# Shaping a nanobody against a monooxygenase

Our target is an antibiotic biosynthesis monooxygenase from Actinomycetes.

Target sequence: MSVIRARAVNQGRSADWAEAKATAGQMVDLARDFDGVHYYEMYVDEAEHRLVNLAEYADEAAWRAWIQANRPLGSQLMTTVDVIAMEVYGELSPELRASIMSYTAATTYPRLAG

Starting nanobody, numbered sequentially along the chain: QVQLAESGGGLVQPGGSLRLSCSASGGFEDFYDVGWYRQAPGKQRELVASIENYILEKTNYADSVKGRFTISRDNVEKRVYLEMNNLKPEDTAVYYCNAKRRRGEYWGQGTQVTVSS

Predicted structure:
């Protein structure tokens, strides 16, 4: 079991910015006490309408559980933003890696040995 | 305006396979849901399969196609596919690509699939 870390940069559309922030805030609230989420933080650039998410999950199973739990909010957020960077660090199953790499802004960084 | 273009329809025998493809000029990353619907003569348009825009995308299938059809999305190629296997005469219909985003729902012109001996 290895820790997974992720950084995502989301560019909000001006018309959707208020909802993007509200939805992101709800995701932070949901994550606060979620088992296996070590941290889930949102940072904002109000001038550029940009959200930056930093997160750490205990392992892939924890991340998969989090994805399922946040799905209504996460899919809603995706309607309000464009993903301009998504960086995922750690060992991923082929299925999860393929899902991440289907996004053109995504890059995965497997763990260097040891 | 978004333009959706379907391809891959045609005539096949029962038990055959077809692969439908839908393209959008800007790709599908800003649509929260993309799918395939079908309409047979005299019937209402019905959902066949859909795929959401999220990590480990959730797919939905009509009961009548589960296990035989597979939807997938390729954001790099800007396409959504419907792999149709073990086709049956009751799958005969016009198949439409559908894409939904926050401010719009878009339909392709349709592609005919005919399953007949």
């Amino acid at each position: 079991m290895s820790v997974i870390r992720a950084r995502a940069v989301n560019q909000g559309r001006s018309a959707d910015w208020a909802e993007a922030k509200a939805t992101a805030g709800q995701m932070v609230d949901l994550a606060r006490d979620f088992d296996g989420v070590h941290y889930y933080e949102m940072y904002v650039d109000e001038a550029e309408h940009r959200l930056v998410n930093l997160a750490e999950y205990a392992d892939e199973a924890a991340w998969r559980a989090w994805i399922q739990a946040n799905r209504p909010l996460g899919s809603q957020l995706m309607t309000t933003v464009d993903v301009i960077a998504m960086e995922v660090y750690g060992e991923l199953s082929p299925e999860l890696r393929a899902s991440i790499m289907s996004y053109t802004a995504a890059t995965t960084y497997p763990r260097l040995a040891g | 305006q978004v333009q959706l273009a379907e391809s891959g329809g045609g005539l096949v025998q029962p038990g055959g396979s077809l692969r439908l493809s839908c393209s959008a000029s800007g790709g599908f990353e800003d649509f929260y849901d993309v799918g395939w619907y079908r309409q047979a003569p005299g019937k209402q348009r019905e959902l066949v399969a859909s795929i959401e825009n999220y990590i480990l995308e959730k797919t939905n299938y009509a009961d009548s196609v589960k296990g035989r059809f597979t939807i997938s999305r390729d954001n790099v190629e800007k396409r959504v596919y419907l792999e149709m296997n073990n086709l049956k005469p009751e799958d005969t219909a016009v198949y439409y690509c559908n894409a939904k985003r926050r401010r719009g729902e878009y339909w392709g012109q349709g592609t005919q699939v005919t399953v007949s001996s």

The structures and effects on binding that we discuss are all computational predictions, with nothing measured.

## CDR2 and the helix around target Arg71

We begin with Lys58 to Asp in the nanobody, a mutant predicted to bind far more weakly. Lys58 rests against the target's Arg71, so an acid might seem a natural partner. But the mutant cannot be placed reliably on the target, leaving no new contacts to explain the loss. The starting design remains our template.

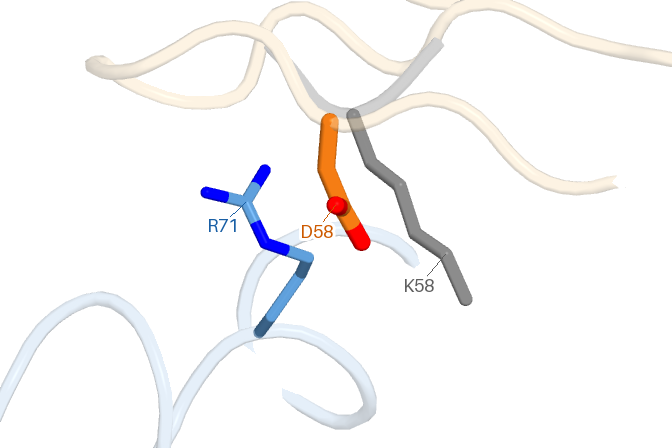
Lys58 to Asp beside target Arg71, with the old side chain gray, the new one orange and the target blue. Throughout, dashed lines are the polar contacts of just the one model drawn; the text follows the consensus of the predictions, so the two can differ.

Now take Tyr54 to Trp: a large predicted loss. The tyrosine lies against target Ile67, Arg71, Gly74 and Met78 and hydrogen-bonds to Asn70. Tryptophan is bigger and lacks the hydroxyl, but without a dependable pose we cannot say whether either difference matters.

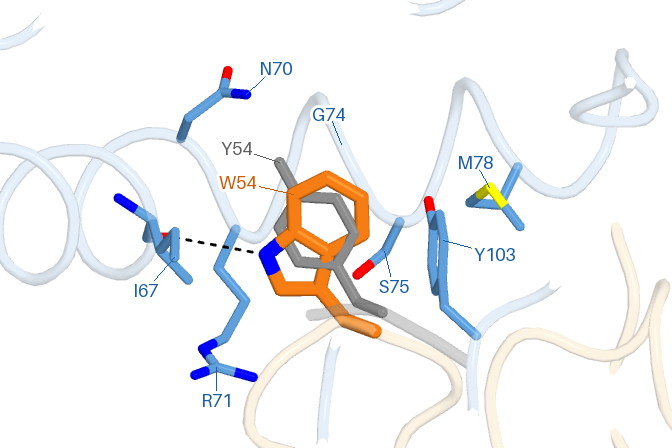
Tyr54 to Trp among target Ile67, Asn70, Arg71 and Met78.

Combining Tyr32 to Trp, Tyr54 to Trp and Arg103 to Lys is expected to reduce affinity sharply. In the template, Tyr32 touches target Thr79 and Arg103 forms a salt bridge with target Asp16. The new pose is uncertain, and the added changes do not rescue Trp54.

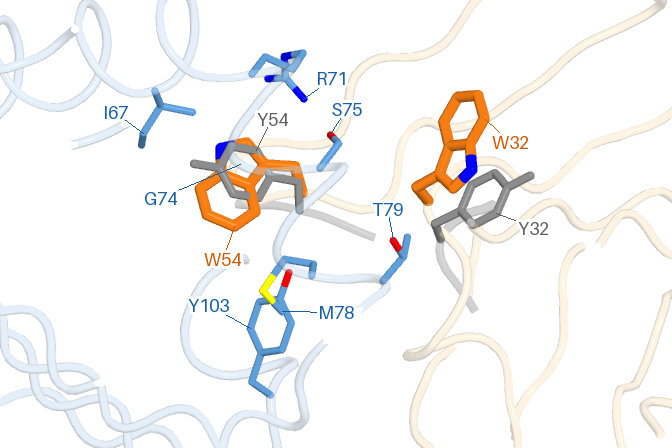
Tyr54 to Trp and Tyr32 to Trp, with target Ile67, Arg71, Met78 and Thr79.

With Glu29 to Gly, Glu57 to Pro and Lys58 to Asp, the nanobody is predicted to bind more tightly. Gly29 gives up the glutamate's hydrogen bonding to target Thr104, and Pro57, like its predecessor, only grazes the target. Asp58 keeps the contact with target Arg71 and adds a salt bridge. Nearby, Ile55 reaches target Trp63, and Tyr54 moves its hydrogen bond from target Asn70 to the backbone of Ile67.

Remember that Asp58 alone fares badly. Perhaps proline stiffens the loop into a shape that suits it, but we cannot separate that from the effect of Gly29. All three changes enter the template.

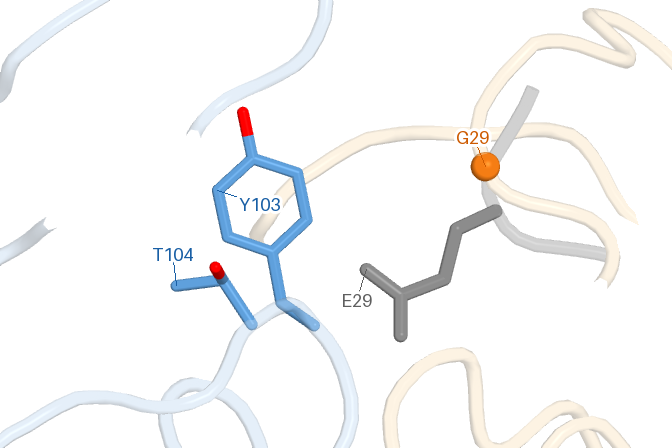
Glu29 to Gly beside target Tyr103 and Thr104.

Next come Asp30 to Glu, Asn53 to Leu and Leu56 to Ile, giving a large predicted loss. Position 30 stays peripheral. Leu53 gains a backbone hydrogen bond to target Tyr103, and Ile56 adds contact with target Arg64 and Leu96. Yet the nanobody's Ile55 comes away from target Ile100 and Tyr103, which may outweigh those additions.

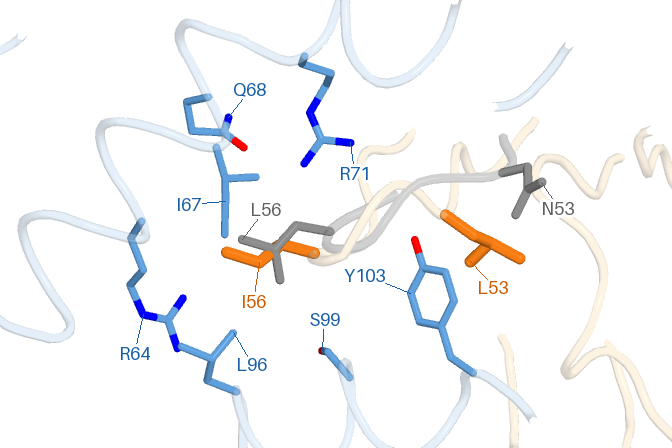
Leu56 to Ile and Asn53 to Leu, with target Arg64, Ile67, Leu96 and Tyr103.

## CDR3 and the acidic patch

Changing Arg102 to Met is expected to reduce affinity greatly. The arginine forms salt bridges with target Asp16 and Glu19 and leans on Thr79, whereas methionine merely brushes that threonine. It offers length without charge, so the lost ion pairing is the likely cause.

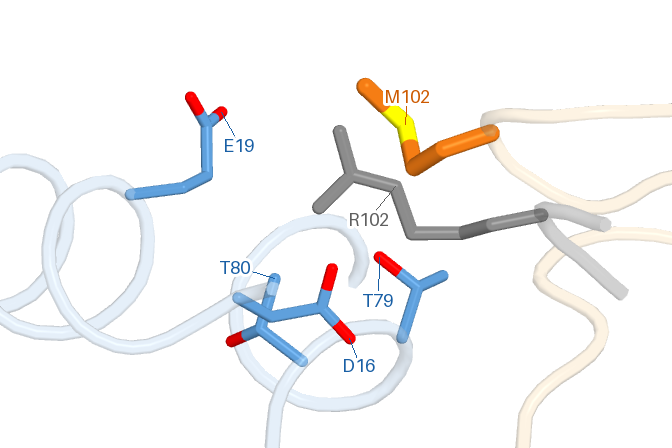
Arg102 to Met facing target Asp16, Glu19, Thr79 and Thr80.

## The hydrophobic pocket and its surroundings

What about Ile55 to Val? This mutant is predicted to bind far more weakly. Isoleucine nestles among target Trp63, Ile67, Ile100 and Tyr103. Valine, one carbon smaller, no longer reaches Trp63. New backbone hydrogen bonds to target Ser99 and Tyr103 apparently cannot make up for a less well filled pocket.

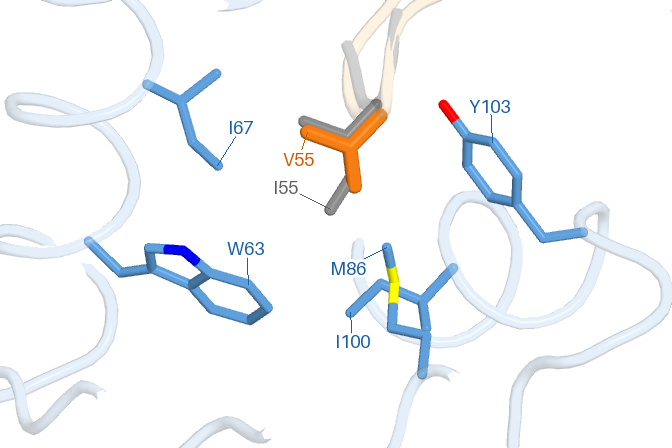
Ile55 to Val among target Trp63, Ile67, Met86, Ile100 and Tyr103.

Leu56 to Phe, Asp58 to Trp and Arg102 to Lys together bring a predicted loss. Phe56 touches more of the target, adding Arg64, Leu96 and Ser99. However, Trp58 lies against target Arg71 without a salt bridge, and Lys102 pairs with target Glu19 but no longer with Asp16. The extra packing may be poor compensation for those charge pairs.

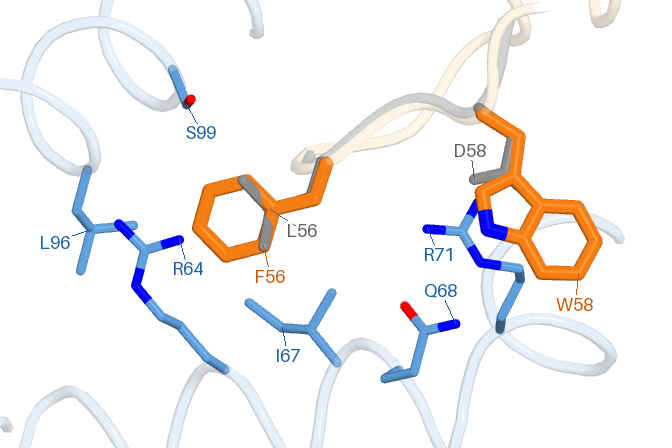
Leu56 to Phe and Asp58 to Trp, with target Arg64, Ile67, Arg71 and Leu96.

When we change Glu52 to Asn, Asn53 to Trp and Tyr54 to Ser, predicted affinity falls steeply. We remove the acid that pairs with target Arg71 and the ring that covers target Ile67 and Gly74, while adding bulk between them. Any of these could matter, and no reliable pose emerges to tell us which.

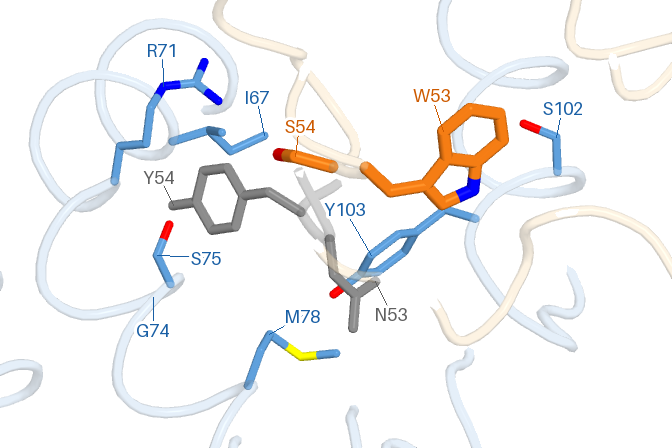
Tyr54 to Ser and Asn53 to Trp, with target Ile67, Arg71, Gly74 and Tyr103.

The mutant with Gly29 to Tyr, Ile55 to Gln and Arg102 to Tyr is expected to bind much more weakly. Its placement is uncertain, so we reason from the template. Gly29 hardly meets the target, but a polar amide now replaces the pocket's isoleucine, and position 102 loses its charge opposite target Asp16 and Glu19.

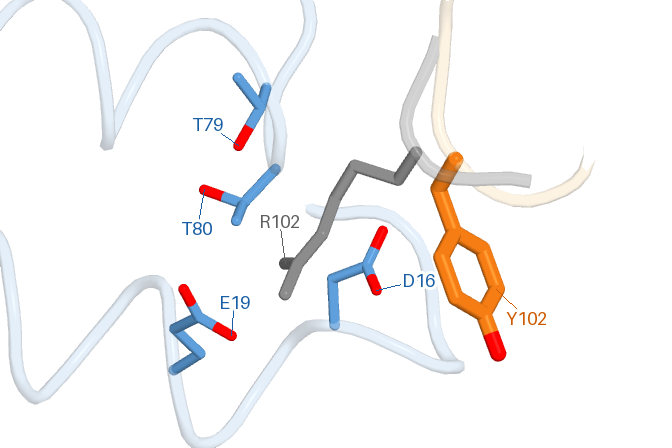
Arg102 to Tyr, with the mutant laid onto the template's pose near target Asp16, Glu19, Thr79 and Thr80.

For Ile55 to Lys alone, the prediction is weaker binding. Lysine still contacts target Ile67, Ile100 and Tyr103, presumably through its hydrocarbon stem, but misses Trp63 and brings charge to a greasy site. The nanobody's Glu52 also loses its salt bridge to target Arg71. The contacts do not clearly explain why lysine costs less than valine.

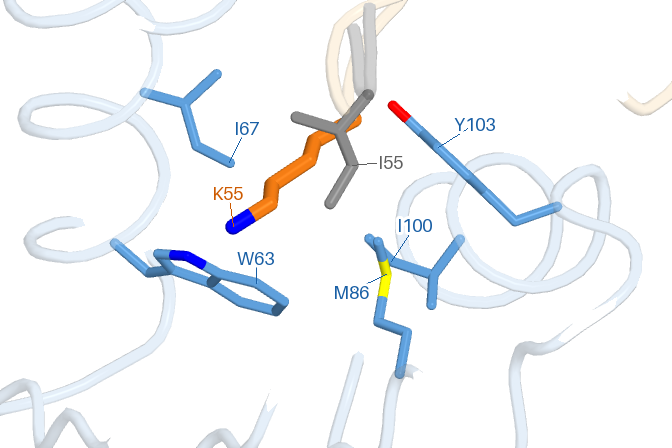
Ile55 to Lys among target Trp63, Ile67, Met86, Ile100 and Tyr103.

Asn53 to Asp produces a large predicted loss. The asparagine only skims target Met78 and Tyr103, while aspartate makes a backbone hydrogen bond to the latter. But look at the neighbors: Glu52 loses its salt bridge, Tyr54 trades its bond to target Ile67 for one to Asn70, and Ile55 leaves target Ile100. The damage seems to spread through the loop.

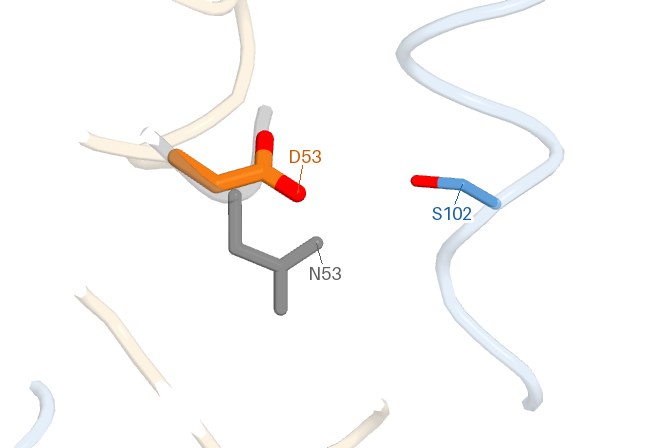
Asn53 to Asp near target Ser102, with the template laid onto the new pose.

Now consider Glu52 to Ala, Tyr54 to Ile and Leu56 to Gln, which are expected to reduce affinity severely. In the template, these residues grip the target helix at Ile67 and Arg71. There is no trustworthy pose for the mutant, but losing an acid, an aromatic ring and a leucine together plausibly loosens that grip.

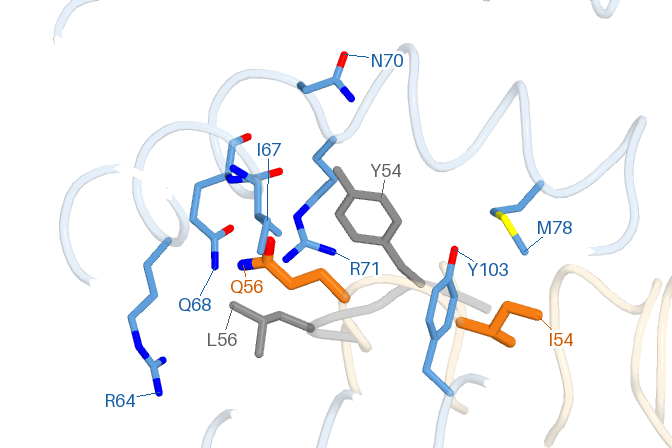
Tyr54 to Ile and Leu56 to Gln, laid onto the template's pose near target Arg64, Ile67 and Arg71.

With Tyr54 to Phe, Ile55 to Glu and Arg102 to Lys, we get a large predicted loss and an uncertain pose. Phenylalanine lacks the hydroxyl that bonds to the backbone of target Ile67, glutamate is costly to bury, and lysine may span the acidic patch less well. We cannot divide the blame.

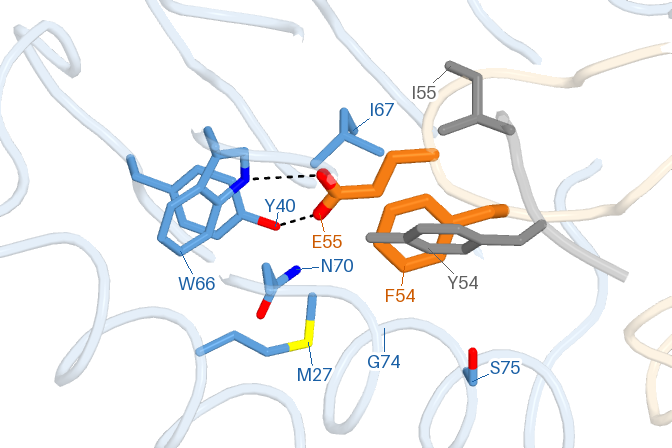
Tyr54 to Phe and Ile55 to Glu, with target Met27, Tyr40, Trp66 and Ile67.

Changing Asn53 to Met is predicted to weaken binding. Like leucine and aspartate here, methionine gains a backbone hydrogen bond to target Tyr103, while Tyr54 lets go of the target's Ile67 backbone and Ile55 loses target Ile100. This recurring pattern suggests that Asn53 helps position its neighbors despite touching so little itself.

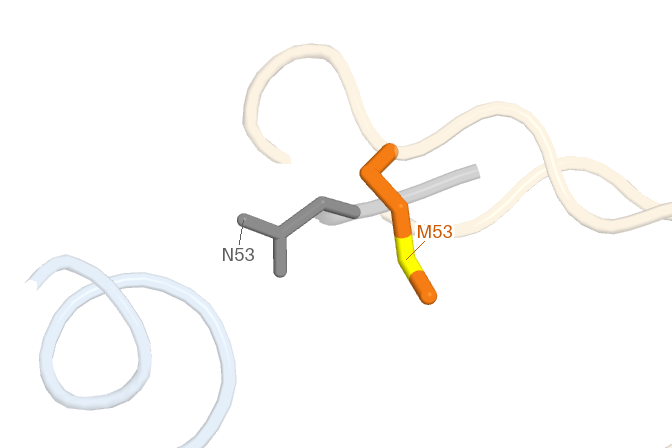
Asn53 to Met, with the template laid onto the new pose.

## CDR1 and the surface around target Thr79

Asp30 to Tyr is expected to enhance affinity. The aspartate scarcely reaches target Arg13 and Asp82. Tyrosine lies against both, extends to target Thr80 and Val81, and hydrogen-bonds to the backbone of target Gln11. A broad ring with a polar tip seems well suited to this partly polar edge. The predicted gain comes even though the nanobody's Arg101 now sits near the like charge of target Arg13. Tyr30 joins the template.

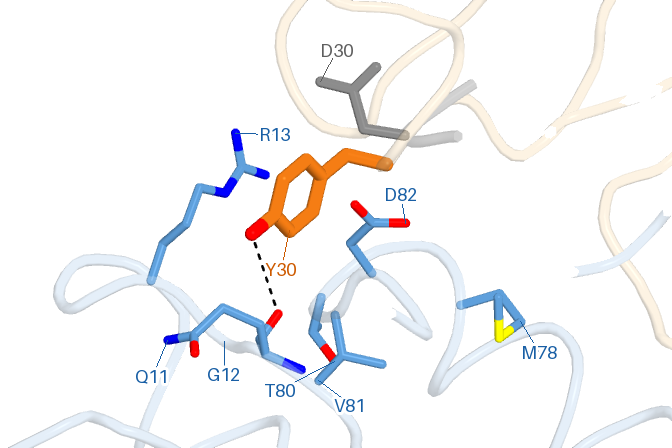
Asp30 to Tyr among target Gln11, Arg13, Thr80, Val81 and Asp82.

The mutant carrying Tyr32 to Trp, Glu52 to Asp and Tyr54 to Trp is predicted to bind more weakly. Trp32 keeps the contact with target Thr79, and Trp54 finds room, adding packing against target Asn70 and Met78. The shorter Asp52 still pairs with target Arg71 but loses the template's hydrogen bond to target Ser75. That may contribute, although the contacts do not settle the cause.

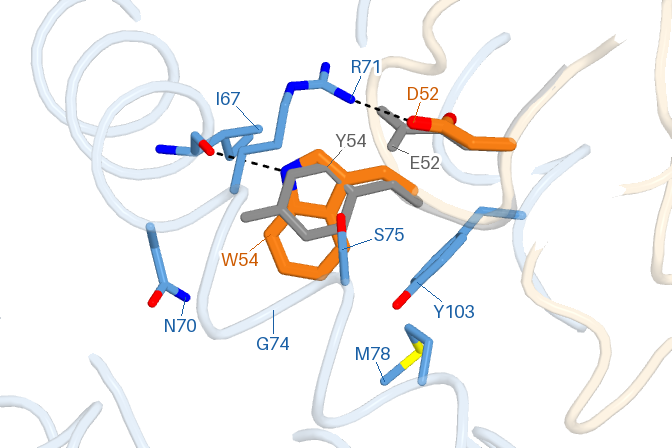
Tyr54 to Trp and Glu52 to Asp, with target Ile67, Asn70, Arg71, Ser75 and Met78.

## The whole interface

Our best design carries Glu29 to Gly, Asp30 to Tyr, Glu57 to Pro and Lys58 to Asp, and is predicted to bind far more tightly than the starting nanobody.

Its sequence: QVQLAESGGGLVQPGGSLRLSCSASGGFGYFYDVGWYRQAPGKQRELVASIENYILPDTNYADSVKGRFTISRDNVEKRVYLEMNNLKPEDTAVYYCNAKRRRGEYWGQGTQVTVSS

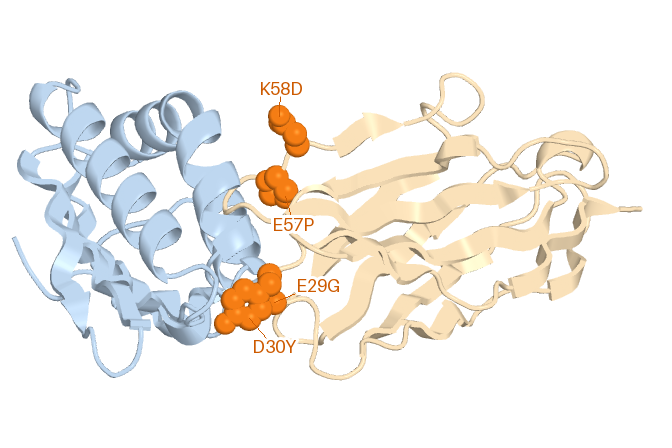
The final complex, with the target pale blue, the nanobody pale orange and the side chains that differ from the start as orange spheres.

So what does this target want? In CDR2, the predictions favor isoleucine at 55 for the pocket lined by target Trp63, Ile67 and Ile100, with Tyr54 and Leu56 against the helix and Asn53 left alone. They favor acids around target Arg71: Glu52, and Asp58 when accompanied by Gly29 and Pro57. Beyond that loop, they favor arginine at 102 for target Asp16 and Glu19, and tyrosine at 30 to cover the edge near target Arg13 and Asp82.

They argue against shrinking or charging the nanobody's Ile55, replacing its Tyr54 or neutralizing its Arg102. And they caution against trusting added contacts, since mutants that gain packing while giving up a salt bridge or pocket contact can still be predicted to bind more weakly.